Interviewer: The target is an acyl carrier protein from Kitasatospora.

Target sequence: MTDIASEQIPDVISQLVNLIAPTKKDRIGPDTKLVSELGYHSLAMVQMGLTLEDVFEFDGLPQERASALETVQEITDLVRELLDEGEGVLPTVDHLQSIVVPLGGDWPPAS

Starting binder: SSAEEALKLFLKAFDEFYEELKKAGEEEEIKELEEVWEEVLKNPGMLNSEDYLIRQIRKMIKIDKRFRKKKAQ

Designer: All structures and binding outcomes here are computed predictions, not measurements.

Interviewer: The first trial is Glu16Leu/Asp64Glu. What do those binder residues touch?

Designer: Glu16 hydrogen-bonds to the target's Ser42, including its backbone, and Asp64 rests against the target's Leu43. The pair is strongly disfavored by the calculation, which finds no reliable placement for the binder. Leucine's side chain cannot make those hydrogen bonds, a plausible cost, though the longer acid at 64 may contribute.

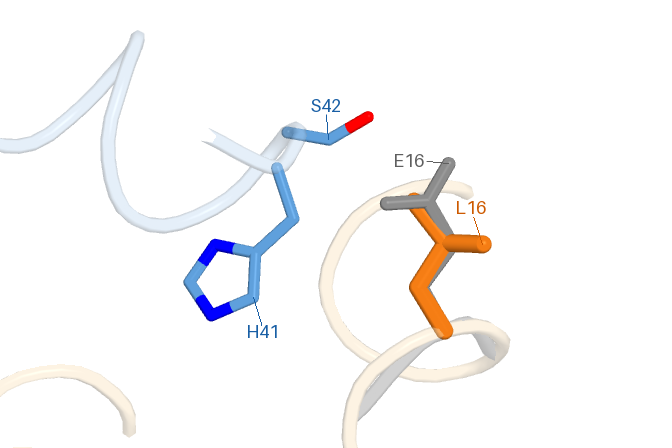
Glu16Leu overlaid on the earlier pose near target His41 and Ser42, with the old side chain gray, the new one orange and target residues blue. These views use one predicted model apiece and draw its polar contacts as dashes; only those that persist from model to model count as bonds in the text.

Interviewer: What about Ile61Val alone?

Designer: Ile61, in the binder's third helix, lies against the target's Leu43 and Gln47. Valine is predicted to bind much worse, with no dependable pose. It is only one carbon smaller, which suggests that this spot needs isoleucine's full reach.

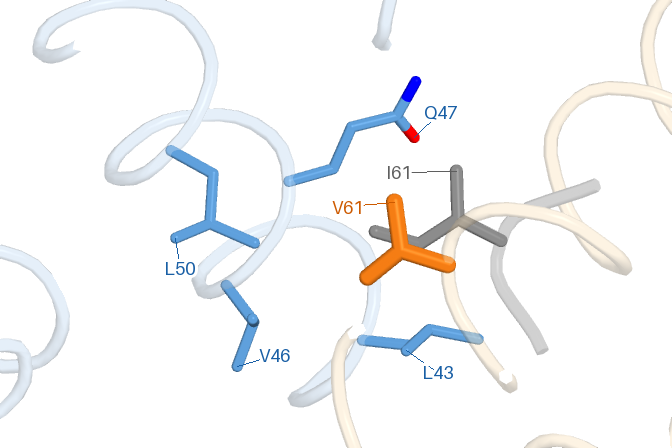
Ile61Val beside target Leu43, Val46, Gln47 and Leu50.

Interviewer: And Met60Trp, next door?

Designer: Met60 also contacts the target's Leu43. The predicted effect is strongly negative, and the binder's position becomes uncertain. A rigid double ring probably cannot fit where a slender, flexible methionine does.

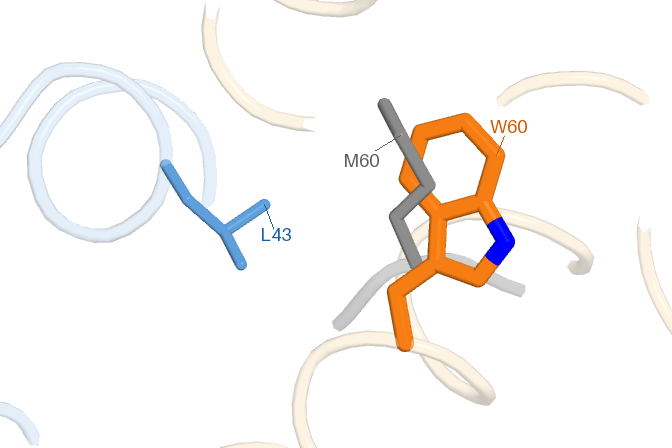
Met60Trp beside target Leu43.

Interviewer: Next comes Phe17Leu/Ile61Gln.

Designer: Phe17, from the first helix, joins Ile61 around the target's Leu43, with Ile61 also reaching Gln47. This is predicted to be very harmful, and no convincing complex emerges. One side chain shrinks and the other turns polar, so either could weaken the nonpolar cover over that leucine.

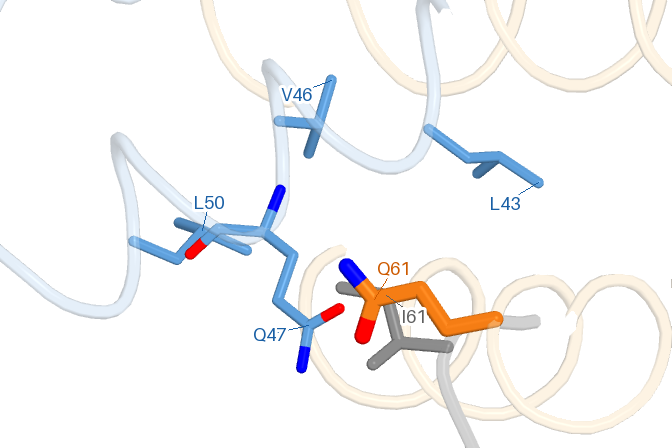
Ile61Gln beside target Leu43, Val46, Gln47 and Leu50.

Interviewer: How does Ala13Thr/Phe17Asp fare?

Designer: Both original residues touch the target's Leu43. The variant is predicted to bind far worse and has no trustworthy pose. Burying a charge against leucine is usually costly, and threonine may crowd the alanine's space, but their effects can't be separated.

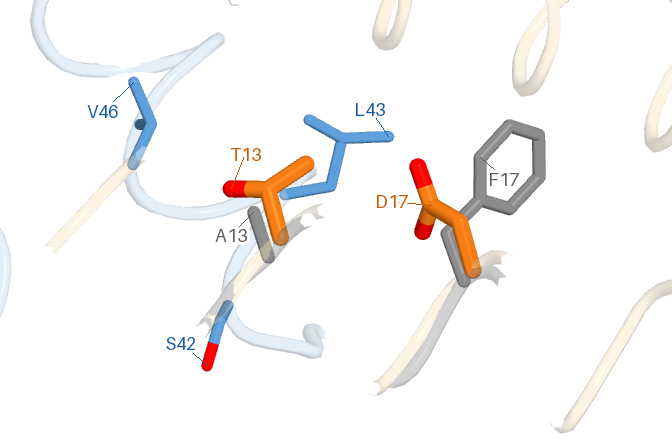
Ala13Thr/Phe17Asp overlaid on the earlier pose near target Ser42, Leu43 and Val46.

Interviewer: What happens with Lys65Met?

Designer: Lys65, in the third helix, only grazes the target's Gln47 and Leu103. The calculation strongly favors the mutation, and this becomes the parent sequence. Met65 settles against Leu103. It likely suits that nonpolar neighbor because it keeps a long, flexible chain while shedding the charge.

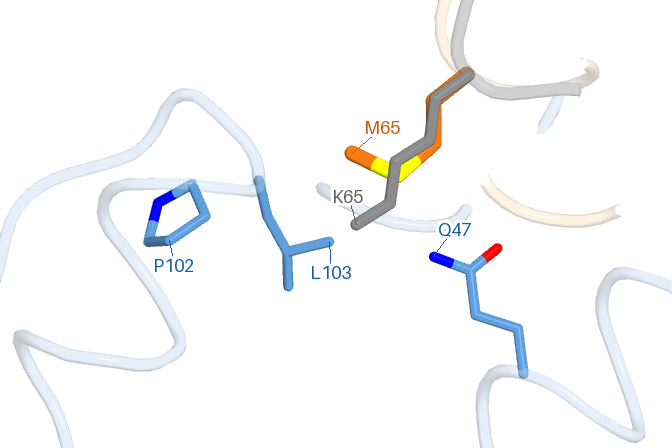
Lys65Met beside target Gln47, Pro102 and Leu103.

Interviewer: On that parent sequence, what does Glu16Asp/Asp64Lys do?

Designer: It changes the hydrogen-bond partner of the target's Ser42 and a neighbor of its Leu43. The pair is heavily disfavored, and the model cannot place the binder with confidence. Aspartate keeps the charge but may be too short to reach Ser42. The lysine's share is unknown.

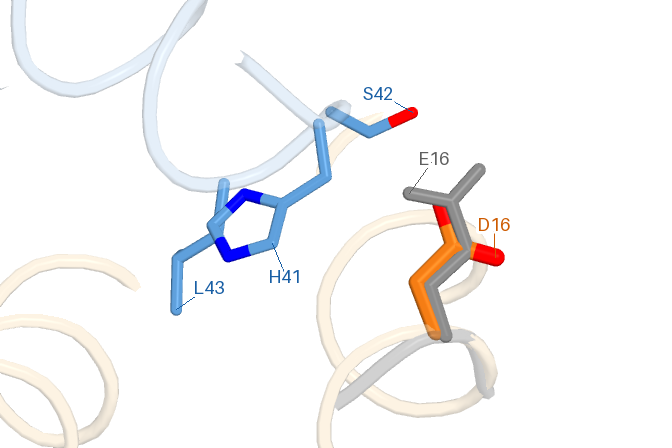
Glu16Asp overlaid on the earlier pose near target His41, Ser42 and Leu43.

Interviewer: And Leu9Ala/Asp64Lys?

Designer: Leu9, in the first helix, lies on the target's Val46 and Gln63, while Asp64 meets Leu43. Predicted binding is much worse. The binder adopts another pose, in which neither new residue keeps a stable contact. Trimming Leu9 may remove an anchor, though again two things change together.

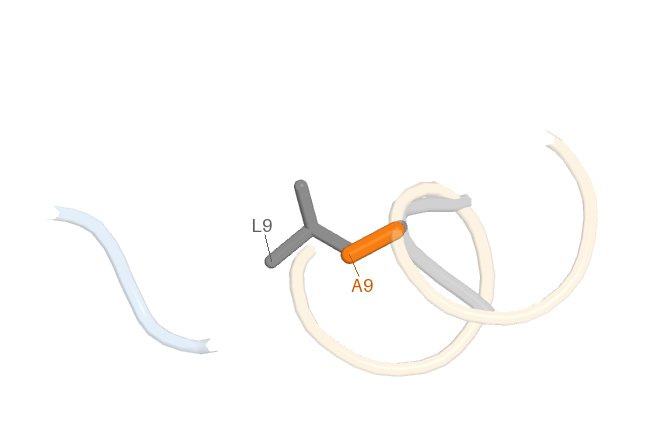
Leu9Ala, with the old binder overlaid on the new pose and no target residue near enough to draw.

Interviewer: Then there is Leu53Ile/Arg68Glu.

Designer: Leu53 has no lasting contact with the target. In the parent sequence, Arg68 hydrogen-bonds to the backbone of the target's Ile20 and leans on its Pro22. The predicted effect is positive, so both mutations carry forward. Ile53 stays off the target, Glu68 just brushes Pro22 and His41, and the binder's Ala13 gains a contact with Ser42. These contacts don't clearly explain the gain, and neither mutation can take the credit alone.

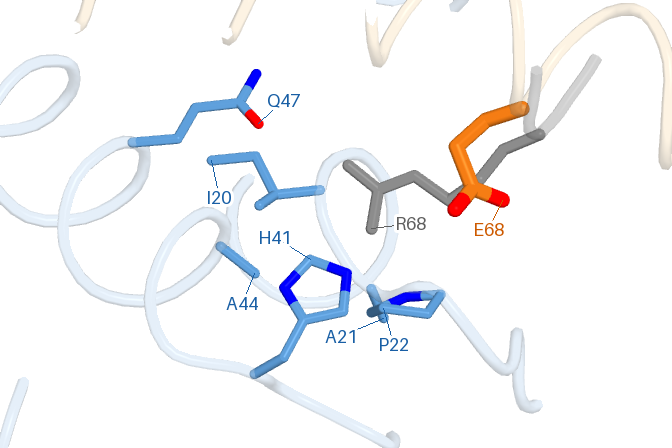
Arg68Glu beside target Ile20, Ala21, Pro22, His41, Ala44 and Gln47.

Interviewer: What about Lys62Ala?

Designer: Lys62 sits in the third helix without steadily touching the target. The mutation is predicted to be harmless but no help, and the parent sequence keeps its lysine. Alanine makes no steady contact either, which probably explains the indifference.

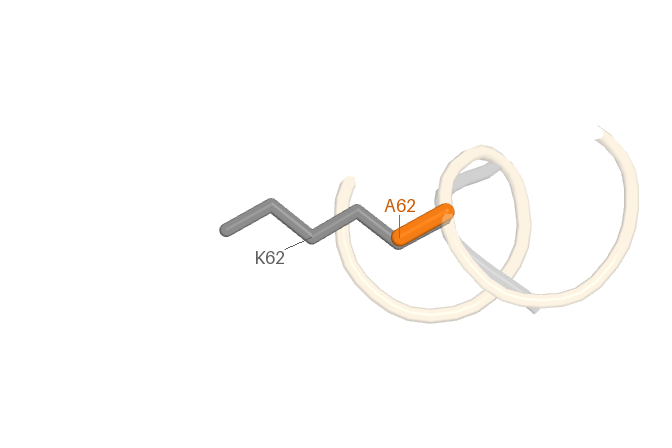
Lys62Ala, with no target residue near enough to draw.

Interviewer: How about Leu9Ala/Leu11Asp?

Designer: Leu9 covers the target's Val46 and Gln63, whereas Leu11 makes no regular contact. The calculation disfavors this strongly and yields no reliable complex. Both variants with Ala9 fare badly, consistent with a need for leucine's bulk, although aspartate at 11 could also unsettle the binder's own helix.

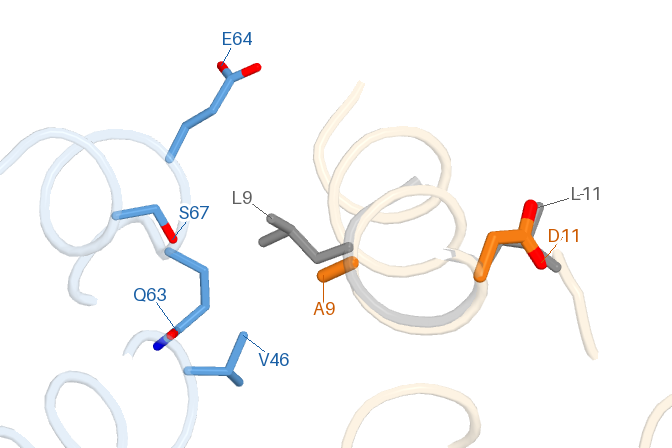
Leu9Ala/Leu11Asp overlaid on the earlier pose near target Val46, Gln63, Glu64 and Ser67.

Interviewer: What does Ala13Asn do by itself?

Designer: Ala13 now nestles against the target's Ser42 and Leu43. Asparagine is predicted to be very harmful. It still touches Leu43, but loses Ser42, and the binder docks differently. I infer that this close approach has little room for a larger, polar group.

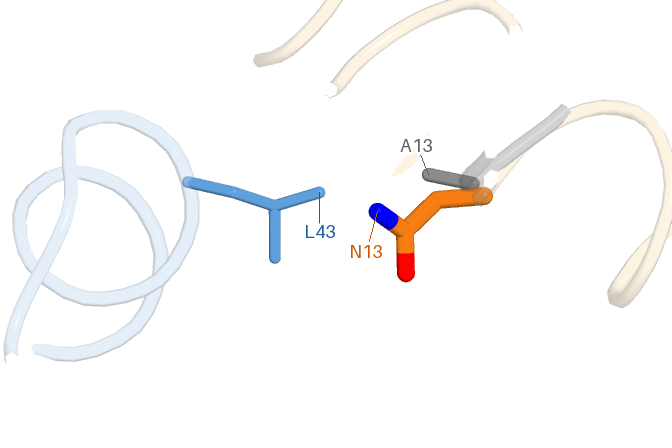
Ala13Asn near target Leu43, with the old binder overlaid on the new pose.

Interviewer: Next is Arg58Lys/Asp64Met.

Designer: Arg58, in the third helix, lies along the target's Leu50 and forms a salt bridge with its Asp54. Asp64 touches Leu43. The variant is predicted to bind much worse. Met64 reaches the target's His41, Leu43 and Ala44, but Lys58 holds no steady contact. The binder's Leu9 also loses Val46, and its Lys12 loses Ser42. Arginine's length and broad charged tip may matter beyond charge alone, though methionine could be shifting the fit.

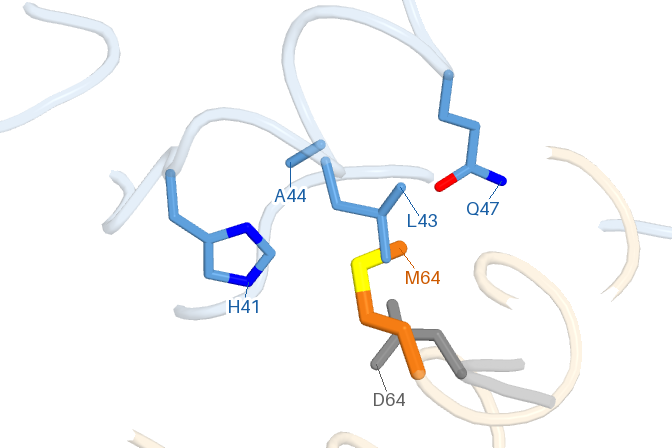
Asp64Met beside target His41, Leu43, Ala44 and Gln47.

Interviewer: And Glu16Gln/Phe17Met?

Designer: These neighbors hold the target's Ser42 by hydrogen bonds and its Leu43 by packing, respectively. The predicted effect is sharply negative, with no well-defined pose. Glutamine is a weaker hydrogen-bond acceptor than glutamate, and methionine lacks the ring's broad face. Either loss could be responsible.

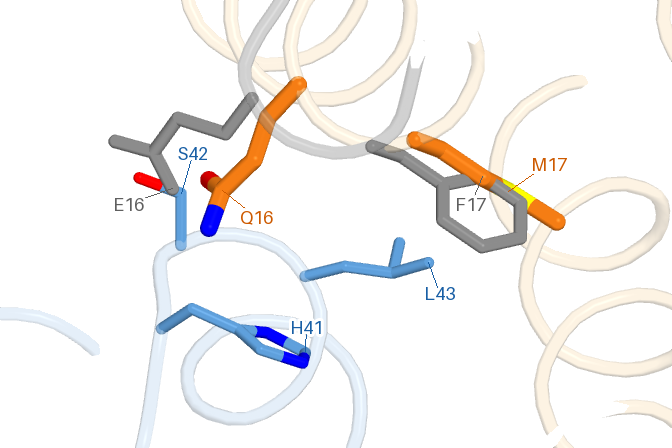
Glu16Gln/Phe17Met beside target His41, Ser42 and Leu43.

Interviewer: What comes of Leu9Tyr/Asp64Leu?

Designer: Leu9 contacts the target's Val46 and Gln63, and Asp64 its Leu43. This pair is strongly disfavored, leaving the docking uncertain. Tyrosine may be too bulky for the first site, or branched leucine may fit poorly at the second.

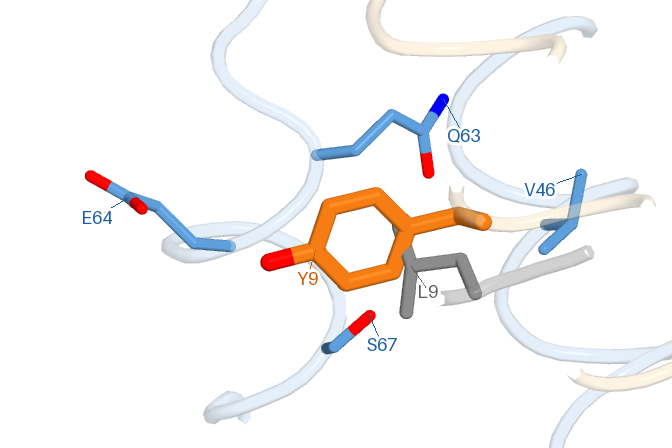
Leu9Tyr beside target Val46, Gln63, Glu64 and Ser67.

Interviewer: How does Lys12Tyr/Ala13Ser compare?

Designer: Both original residues touch the target's Ser42, and Ala13 also meets Leu43. The variant is predicted to bind worse. Tyr12 retains Ser42, but Ser13 keeps only Leu43, and the binder's Ile57 loses the target's Val46. Glu68 gains packing with Pro22 and a hydrogen bond to His41, apparently too little to compensate. Even a hydroxyl may disturb the fit at 13, though tyrosine's part is unresolved.

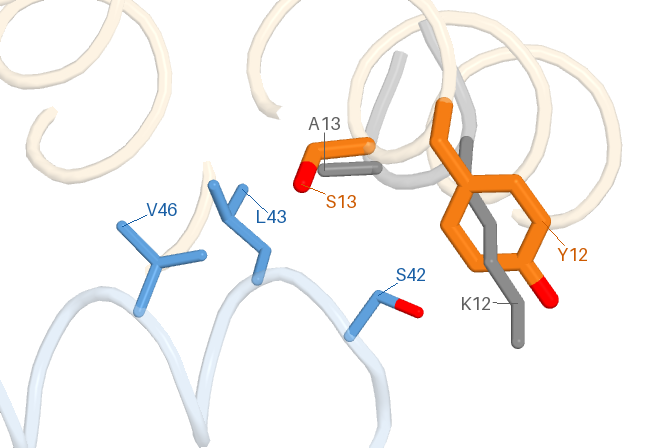
Lys12Tyr/Ala13Ser beside target Ser42, Leu43 and Val46.

Interviewer: What about Glu20Ile/Asp64Lys?

Designer: The binder's Glu20, in the first helix, only skims the target's His41, and Asp64 touches just Leu43. The pair is predicted to be very helpful and enters the parent sequence. The binder's new Ile20 sits against His41. Lys64 stretches along the target's His41, Leu43, Ala44 and Gln47, hydrogen-bonding to Gln47 and to the backbone of the target's own Ile20. Lysine offers a long nonpolar stem with a donor at its tip, and removing two acids may also suit this acidic target.

Interviewer: How does that square with the earlier Lys64 variants?

Designer: Those also changed Glu16 or Leu9, which may have masked a benefit. Alternatively, lysine may depend on the isoleucine or on Glu68, so the credit stays with the pair.

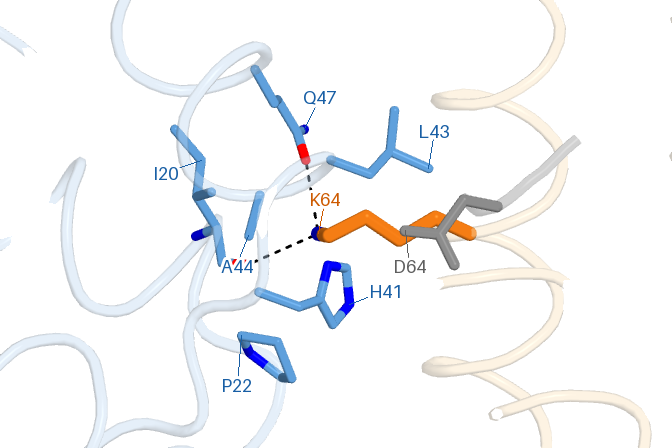
Asp64Lys beside target Ile20, Pro22, His41, Leu43, Ala44 and Gln47.

Interviewer: And Lys64Asn/Glu68Gln?

Designer: Lys64 has the network just described, while Glu68 now rests on the target's Pro22 and forms a salt bridge with its Lys24. The calculation disfavors the change, and the parent sequence stands. Asn64 touches only Leu43, and Gln68 scarcely meets Pro22. Lost reach at one position and lost charge at the other are both plausible causes.

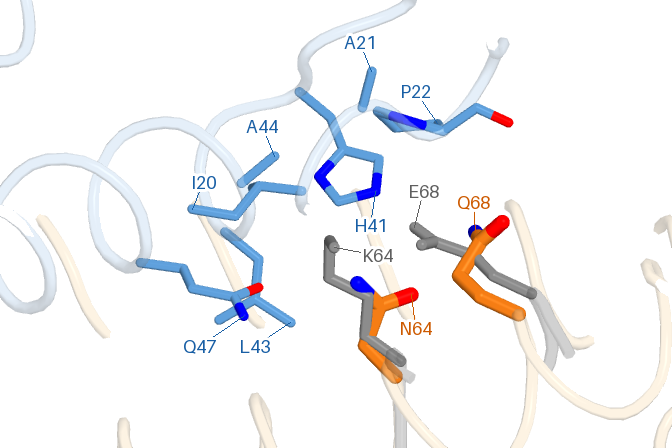
Lys64Asn/Glu68Gln beside target Ile20, Ala21, Pro22, His41, Leu43, Ala44 and Gln47.

Interviewer: Which design comes out best overall?

Designer: The one carrying Glu20Ile/Leu53Ile/Asp64Lys/Lys65Met/Arg68Glu. It is predicted to bind far better than the start, with a confidently modelled interface.

Final binder: SSAEEALKLFLKAFDEFYEILKKAGEEEEIKELEEVWEEVLKNPGMLNSEDYIIRQIRKMIKIKMRFEKKKAQ

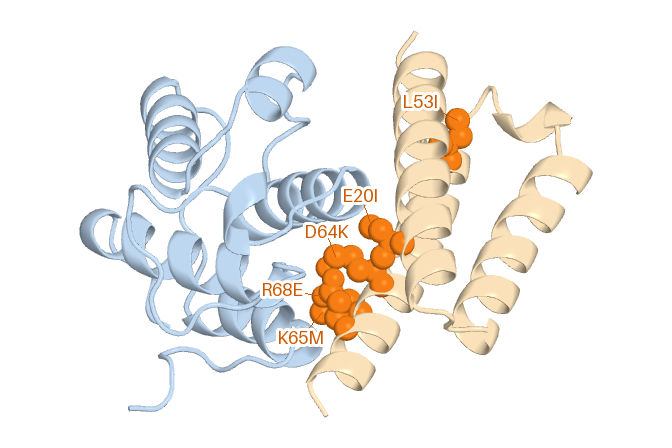
The final complex, with the target pale blue, the binder pale orange and the side chains that differ from the start as orange spheres.

Interviewer: So what does this target want from a binder?

Designer: The predictions favor a close nonpolar fit around the target's Leu43, supplied by the binder's Ala13, Phe17, Met60 and Ile61. Single mutations argue for keeping 13 small, 60 slender and 61 as large as isoleucine. The binder's Leu9 and Ile57 extend that surface over Val46, and its Ile54 covers Leu50, although 54 and 57 are never varied.

Around that center, the favored design uses Glu16 to hydrogen-bond with the target's Ser42 and Arg58 to pair with its Asp54. It puts nonpolar side chains at binder positions 20 and 65, against His41 and Leu103. A long donor at 64 reaches Gln47 and the target's backbone, and an acid at 68 meets Lys24. Of these outer positions, only Met65 is tested alone.

The calculations discourage crowding the Leu43 patch, shrinking its cover or placing polar groups in it. They also disfavor every variant that replaces Leu9, Glu16 or Arg58, always alongside another mutation, even when the replacement looks conservative.